Designing a minibinder against a DUF1917 protein

The surface this binder covers is a patch of strands bearing aromatic side chains, bordered by loops and a few acidic residues. It belongs to a DUF1917 domain-containing protein from Streptomycetaceae, and the 65-residue binder meets it with two helices.

Target sequence: MNDTRTAQPRTPAPGGPSAVTDTPWLWATAPHGPGPDARQGPTAYGKWLWFLPIRALDAGWRTVKDAVEAGQLGPGAKVATLGSDFDGDPTRRPVIIYTVNHRDEDDVRRVLLALRSLGINDSLAYKTDEATERGEYGDLTSLYTSPAGTTKVVRRDRTPGRRARGRSPGPR

Starting binder: MDLQIKFFIKVIGDVIKKIIDLLEEGAEDPKIQKKVRLYLAELSRSLALFRKLLVDNGYIGPNDN

Predicted structure:
Amino acid sequence: MNDTRTAQPRTPAPGGPSAVTDTPWLWATAPHGPGPDARQGPTAYGKWLWFLPIRALDAGWRTVKDAVEAGQLGPGAKVATLGSDFDGDPTRRPVIIYTVNHRDEDDVRRVLLALRSLGINDSLAYKTDEATERGEYGDLTSLYTSPAGTTKVVRRDRTPGRRARGRSPGPR
Amino acid sequence: MDLQIKFFIKVIGDVIKKIIDLLEEGAEDPKIQKKVRLYLAELSRSLALFRKLLVDNGYIGPNDN
């Protein structure tokens, strides 16, 4: 009945980010009012970053979208579409999973564990919005990381121990 | 205020800021103009989702189709 024009130029494609070219992001939000609010501190958004090849993007996004909408992650997520304006690696797109407060390490870890339970086992990085603004150079760009296949959340900005020197202008 | 509402306000604000930054960078550059159009489309989708979120949370009433 419908779709007789599938051979025609772009009609709005249903669904996944790999079929979207007219907006750079798709969004998902948590249902209103999660249970007991462990996230009651002030908001200071941060995000887990999950980069996917285009061929895996739609399935990966559906997994995250469904989990966000079930209240299993943070307040929201977004995915870069095929039409996104990233000038970097054109073969990959990020799925971004927000948490409400980057200082709430327990909540950041809770969301990481939920991602792992969904089968997301890649190495993941976590950034604050502030770090995105300045970080592209000479600076830590990630507040936390989680090595592939682990449930560890490693805080990066307090991990000395690597020949680093003269980074902090602190007095001696 | 509900954290979901605050999150979407942040999202909309970020999109608007991106558009402003692009226009200040080079509004006459056709490559930048293309990016602005993409973010305007995102803004439109974000506003539609935000309206739905406000209705679902009871901040505004009527459903419109």

At the start, binder helix 1 lies against target W27, T29, Y45, P75 and Y98, while helix 2 runs along target D22 to W25 and reaches D85 and H32. All structures and binding effects here come from computation rather than measurement. Each design is made from, and compared with, the best one so far, called the parent.

1. Does Q4I make the binder stickier to the target? No, it is predicted to be about equally sticky. In helix 1, glutamine hydrogen-bonds to the backbone of target A30, whereas isoleucine leans on target H32 and G33. The exchange appears even, and the parent stays.

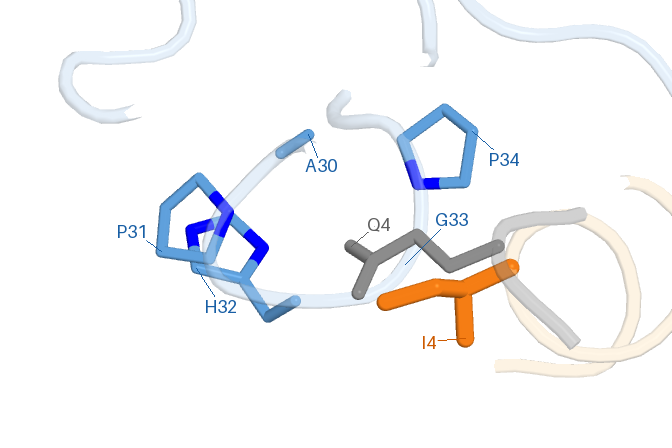
Q4I near target A30 to P34, with the old side chain gray, the new one orange and target residues blue. Only one of the repeated predictions is pictured each time, with dashes for its possible hydrogen bonds; the text follows the consensus of the predictions, so the two can differ.

2. Does E42I give better affinity than the parent has? No, predicted affinity is poorer. This helix 2 glutamate hydrogen-bonds to target T23 and W27 and touches P24 and W25. Isoleucine keeps only the P24 contact and the binder shifts, suggesting that the polar bonds help position it.

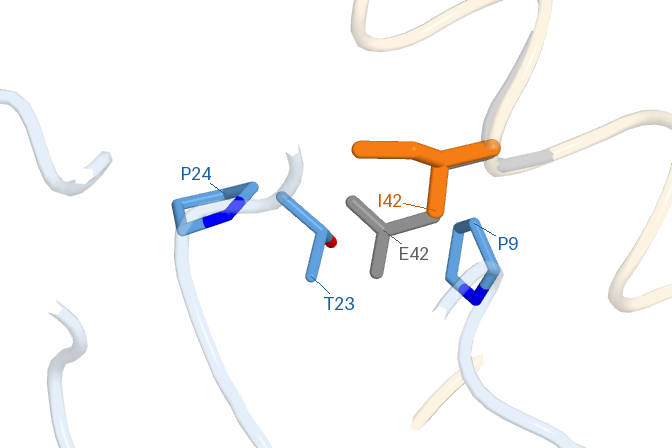
E42I near target T23 and P24, with the old binder laid onto the new pose.

3. Is binding preserved in the L3Q variant? Yes, predicted binding is essentially preserved. Leucine in helix 1 only grazes the target. Glutamine bonds to the backbone of target P31 and G33, but binder Y39 loses target D85, perhaps cancelling the gain. The change is not kept.

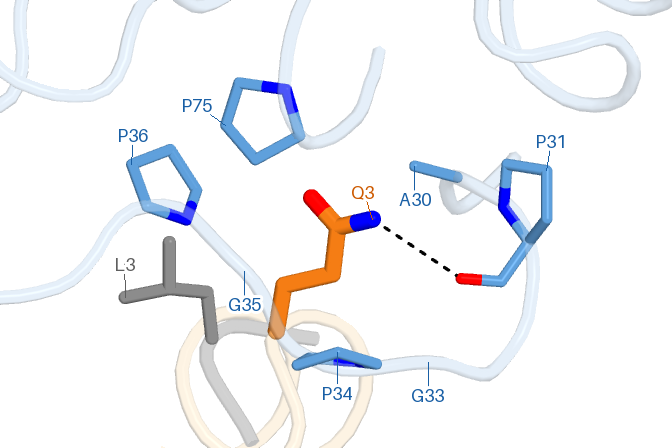
L3Q beside target P31, G33 and P34.

4. Is binding lower or higher after Y39A? Lower, by prediction. The helix 2 tyrosine rests against target P24 and hydrogen-bonds to D85, and alanine reaches neither. The binder moves and its E42 loses the bond to target W27, so the ring probably steadies neighbouring contacts.

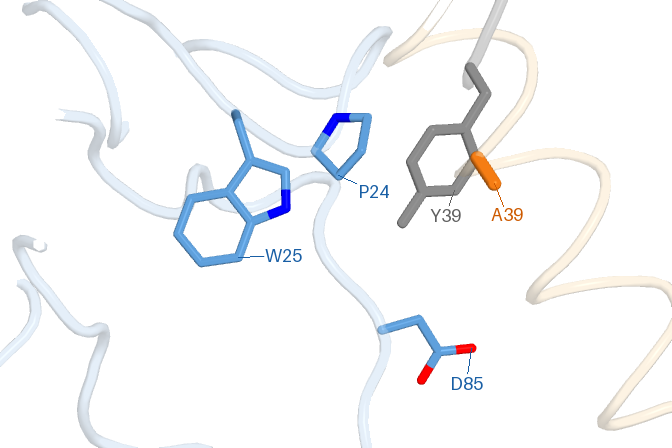
Y39A beside target P24, W25 and D85.

5. Does R45Q make the binder stickier? Yes, it is predicted to be far stickier. Arginine in helix 2 merely touches target T23. Glutamine lies against target L26 and W27 and hydrogen-bonds to the backbone of W25 and W27. An amide both donates and accepts hydrogen bonds, which likely suits this strand. Binder Q4 also gains bonds to target T29 and P75. This design becomes the parent.

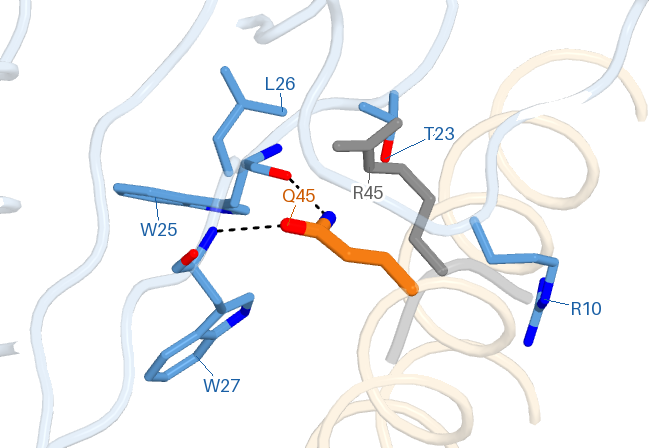
R45Q with target T23, W25, L26 and W27.

6. Do Q4W, E42M and D56H together give better affinity than the parent has? No, computed affinity is far poorer, and no reliable binding arrangement emerges. Binder Q4 and E42 both supply hydrogen bonds in the parent, while D56 in helix 2 has no lasting contact. Losing those bonds is a plausible cause, though no change is isolated.

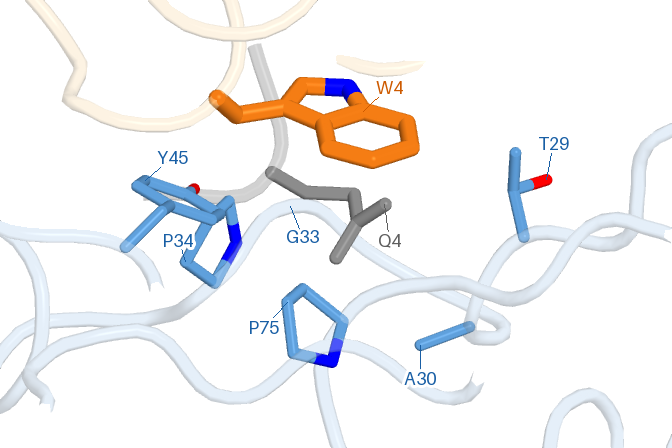
Q4W among target T29, A30 and P75.

7. Is binding preserved in the Q45E variant? No, predicted binding is greatly reduced. The bonds to target W25 and W27 vanish and the binder shifts. Glutamate has glutamine's shape but is charged and lacks its hydrogen-bond donor, probably making it a poor partner for backbone carbonyls.

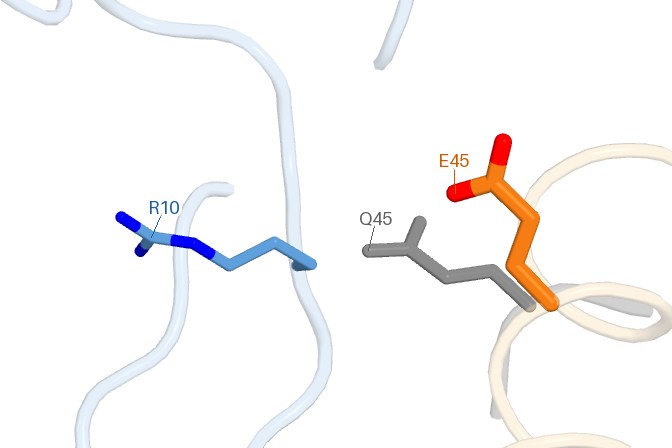
Q45E near target R10, with the old binder laid onto the new pose.

8. Is binding lower or higher after Q45M, A48T and L53S, all in helix 2? It is computed to be lower. Methionine gives up glutamine's hold on target W25 to W27, serine loses leucine's faint touch on target T29 and A30, and position 48 stays out of contact. The lost strand bonds may matter most, but the effects are not separated.

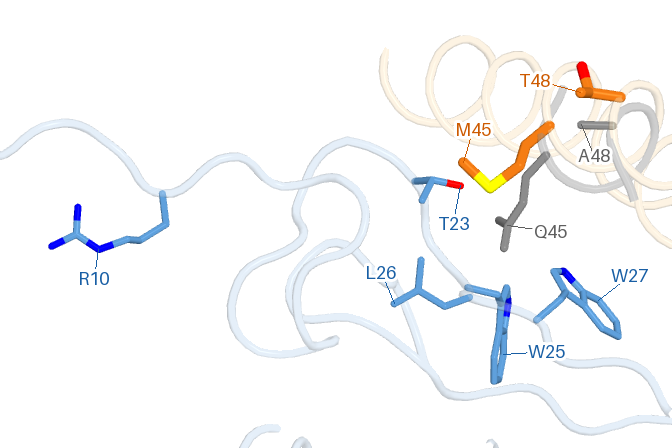
Q45M and A48T near target W25, L26 and W27.

9. Do F7E, S44M and A48G make the binder stickier? No, it is predicted to be far less sticky and cannot be placed with confidence. In the parent, F7 of helix 1 nestles among target W27, Y45, P75, G76 and Y98, while binder positions 44 and 48 hardly engage. A charge in that largely nonpolar pocket is the likeliest problem.

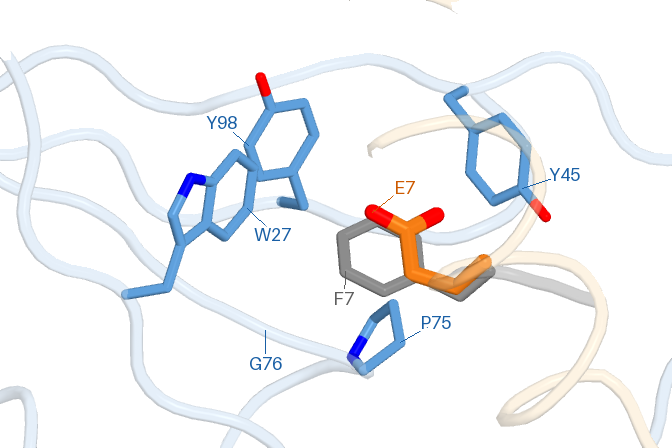
F7E laid onto the parent's pose, among target W27, Y45, P75, G76 and Y98.

10. Does S44D give better affinity than the parent has? No, predicted affinity is about equal. The helix 2 serine just brushes target R10, and aspartate forms no lasting contact despite its opposite charge. The parent stays.

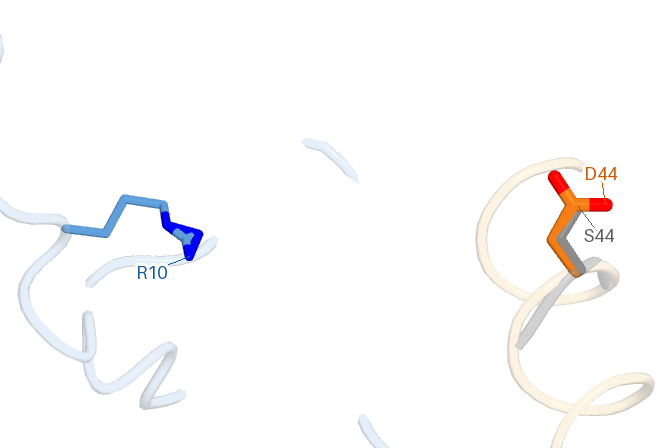
S44D near target R10.

11. Is binding preserved in the V11L variant? No, modelled binding is reduced. Valine in helix 1 touches target W27, and leucine reaches Y98 as well. Although other contacts appear, binder F7 loses target W27 and binder L38 loses target T23. Leucine's shape may unsettle the fit around the tryptophan.

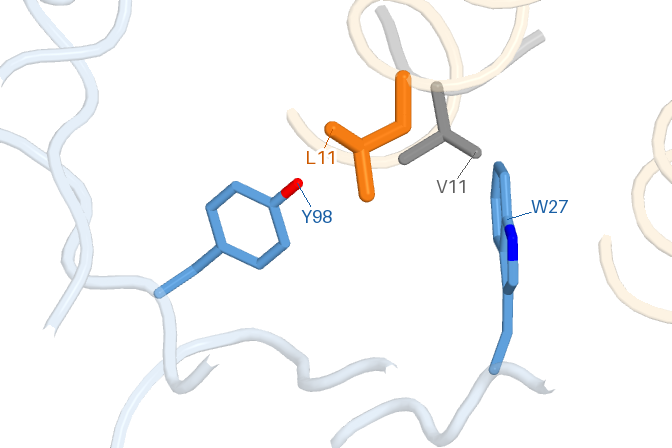
V11L beside target W27 and Y98.

12. Is binding lower or higher after L38F, Y39L and Q45V? Much lower, by prediction. Binder position 38 trades target D22 to P24 for D85, position 39 lets go of target P24, and valine loses the strand bonds. The binder shifts, and its E42 leaves target T23 and W27 for K78. The damage seems spread along helix 2.

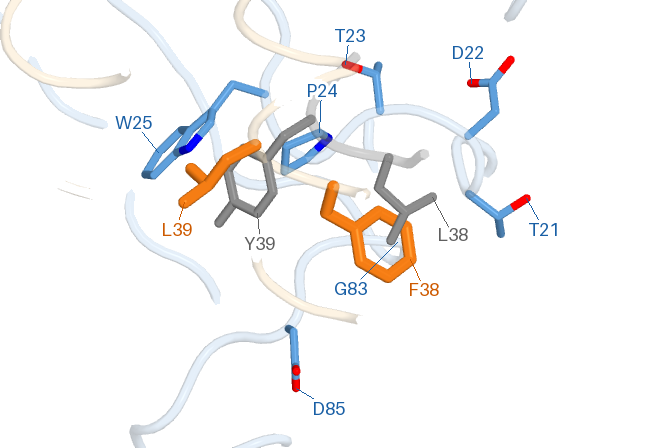
L38F and Y39L near target D22, T23, P24 and D85.

13. Does Q4D make the binder stickier? No, it is expected to be less sticky. In this parent, glutamine bonds to target T29 and the P75 backbone. The shorter, charged aspartate turns to target H32 and G33, and binder N57 loses its bond to H32. Isoleucine's similar move may be harmless because the starting binder lacks the T29 and P75 bonds.

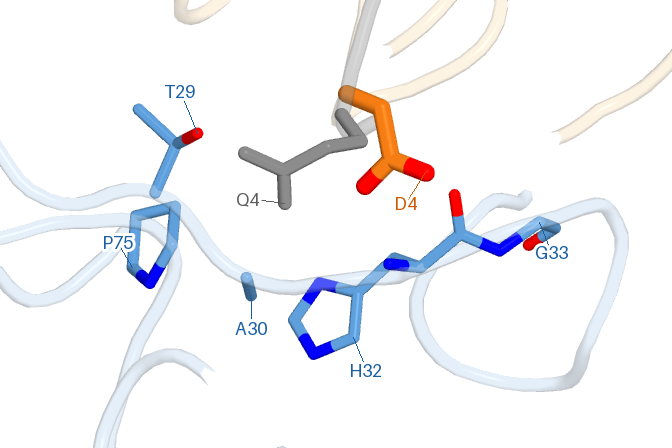
Q4D among target T29, H32, G33 and P75.

14. Does Q45F give better affinity than the parent has? No, predicted affinity is far poorer. Phenylalanine still touches target W27 but cannot supply glutamine's backbone bonds. The binder shifts and its Q4 loses target A30 and P75. Aromatic contact appears to be a poor substitute here.

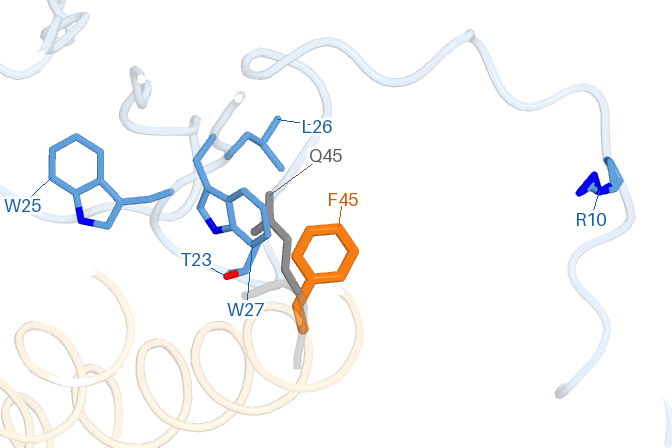
Q45F beside target W25, L26 and W27.

15. Is binding preserved with Q45M alone? No, computed binding is greatly reduced. Methionine leaves target W25 to W27 for T23, the binder moves, and its Q4 again loses target P75. This parent seems to depend on the amide to hold its position.

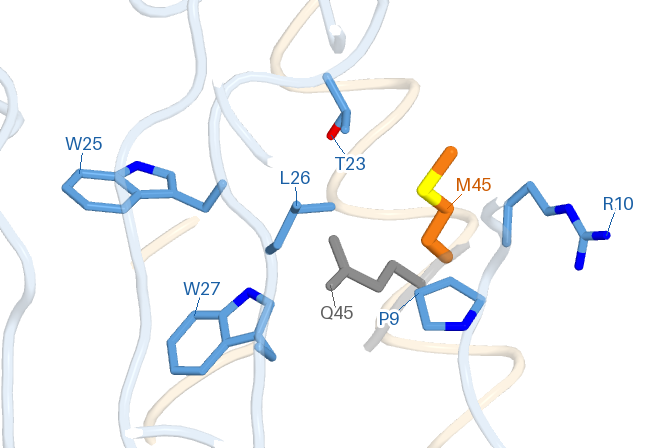
Q45M near target T23, W25, L26 and W27.

16. Is binding lower or higher after V11M, E24K and L53Y? It is predicted to be higher. Binder M11 keeps valine's contact with target W27 and adds T29. Where leucine scarcely reaches the target, Y53 lies against target P31 and H32 and bonds to the G33 backbone. Binder position 24, in helix 1, stays out of contact. The wider interface probably helps, though no single change can be credited. All three pass into the new parent.

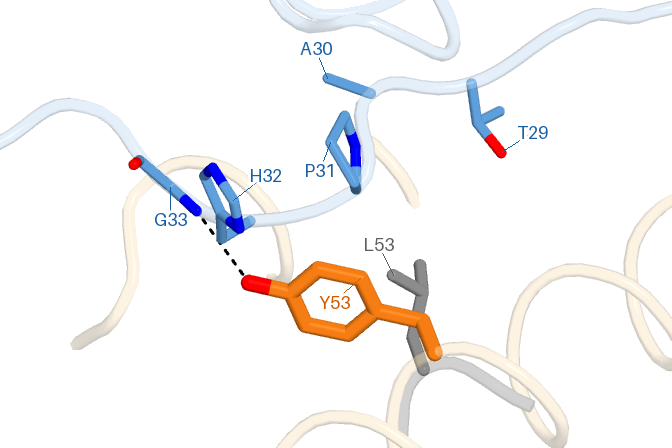
L53Y beside target P31, H32 and G33.

17. Does F7D make the binder stickier? No, it is predicted to be far less sticky, with no dependable placement. The ring that fills the pocket of target W27, Y45, P75, G76 and Y98 gives way to a small acid that is costly to bury. This single change points to F7 as an anchor.

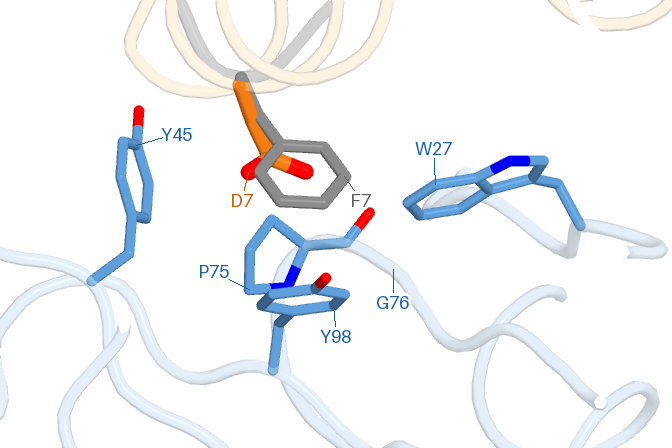
F7D laid onto the parent's pose, among target W27, Y45, P75, G76 and Y98.

18. Do F7Y, K10R and E42K give better affinity than the parent has? No, computed affinity is far poorer, and the arrangement is uncertain. The changes add a hydroxyl to the anchoring ring, alter the helix 1 lysine that pairs with target D129, and reverse the charge of the glutamate bonded to target W27. Any of them could contribute.

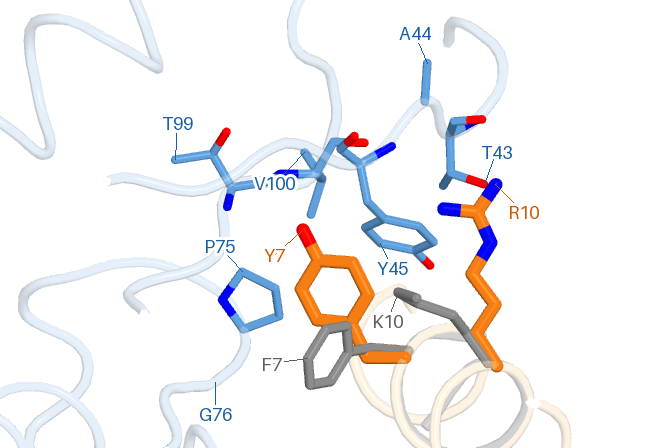
F7Y and K10R laid onto the parent's pose, near target Y45, P75 and G76.

19. Is binding preserved when Q45M is made in the current parent? Yes, predicted binding is essentially preserved. Methionine touches target L26 but loses the bonds to W25 and W27. The added contacts of binder M11 and Y53 may now hold the binder in place, which would explain the contrast with design 15. The parent keeps Q45.

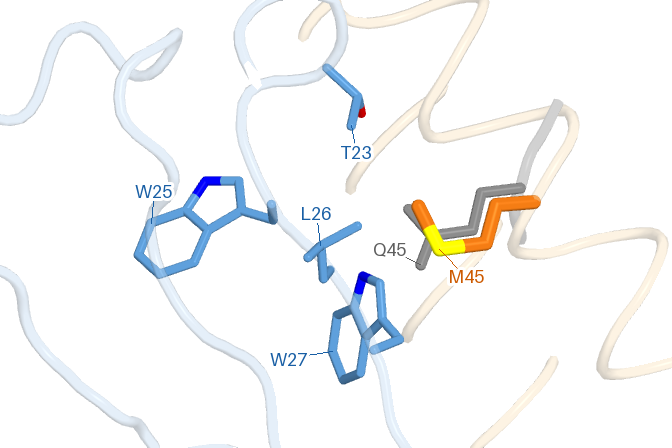
Q45M with target T23, W25, L26 and W27.

The best overall is design 16, which carries V11M, E24K, R45Q and L53Y. Its interface is modelled with confidence, and it is predicted to bind far better than the start.

Final binder: MDLQIKFFIKMIGDVIKKIIDLLKEGAEDPKIQKKVRLYLAELSQSLALFRKYLVDNGYIGPNDN

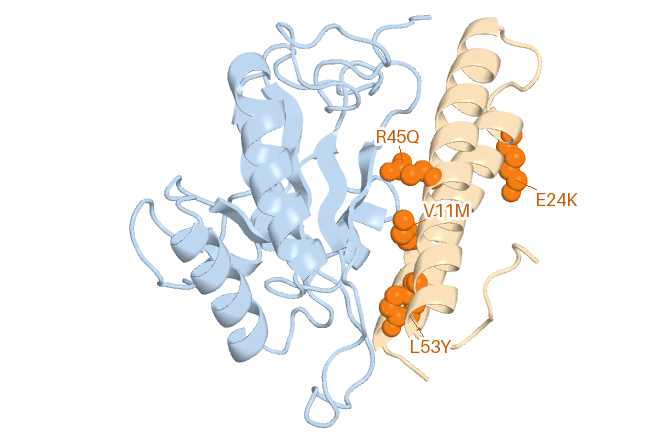
The final complex, with the target pale blue, the binder pale orange and side chains that differ from the start as orange spheres.

On helix 1, the predictions favor phenylalanine at position 7, filling the pocket between target W27, Y45, P75 and Y98. Glutamine at 4 reaches the target's P75 backbone, and lysine at 10 pairs with target D129, though it is never changed alone. Position 11 suits a nonpolar side chain of a particular shape: valine does better than leucine, and methionine belongs to the best combination.

On helix 2, they favor glutamine at 45 for the backbone of target W25 and W27, glutamate at 42 for target T23 and W27, and tyrosine at 39 against target P24. Leucine at 38 and tyrosine at 53 cover the target loops on either side of that strand, although their separate contributions are unknown.

The predictions argue against acids at binder positions 4, 7 and 45, against trimming 39 to alanine, and against trading the hydrogen bonds at 42 or 45 for nonpolar contact. Methionine at 45 is tolerated only alongside V11M, E24K and L53Y, and even there it brings no predicted gain.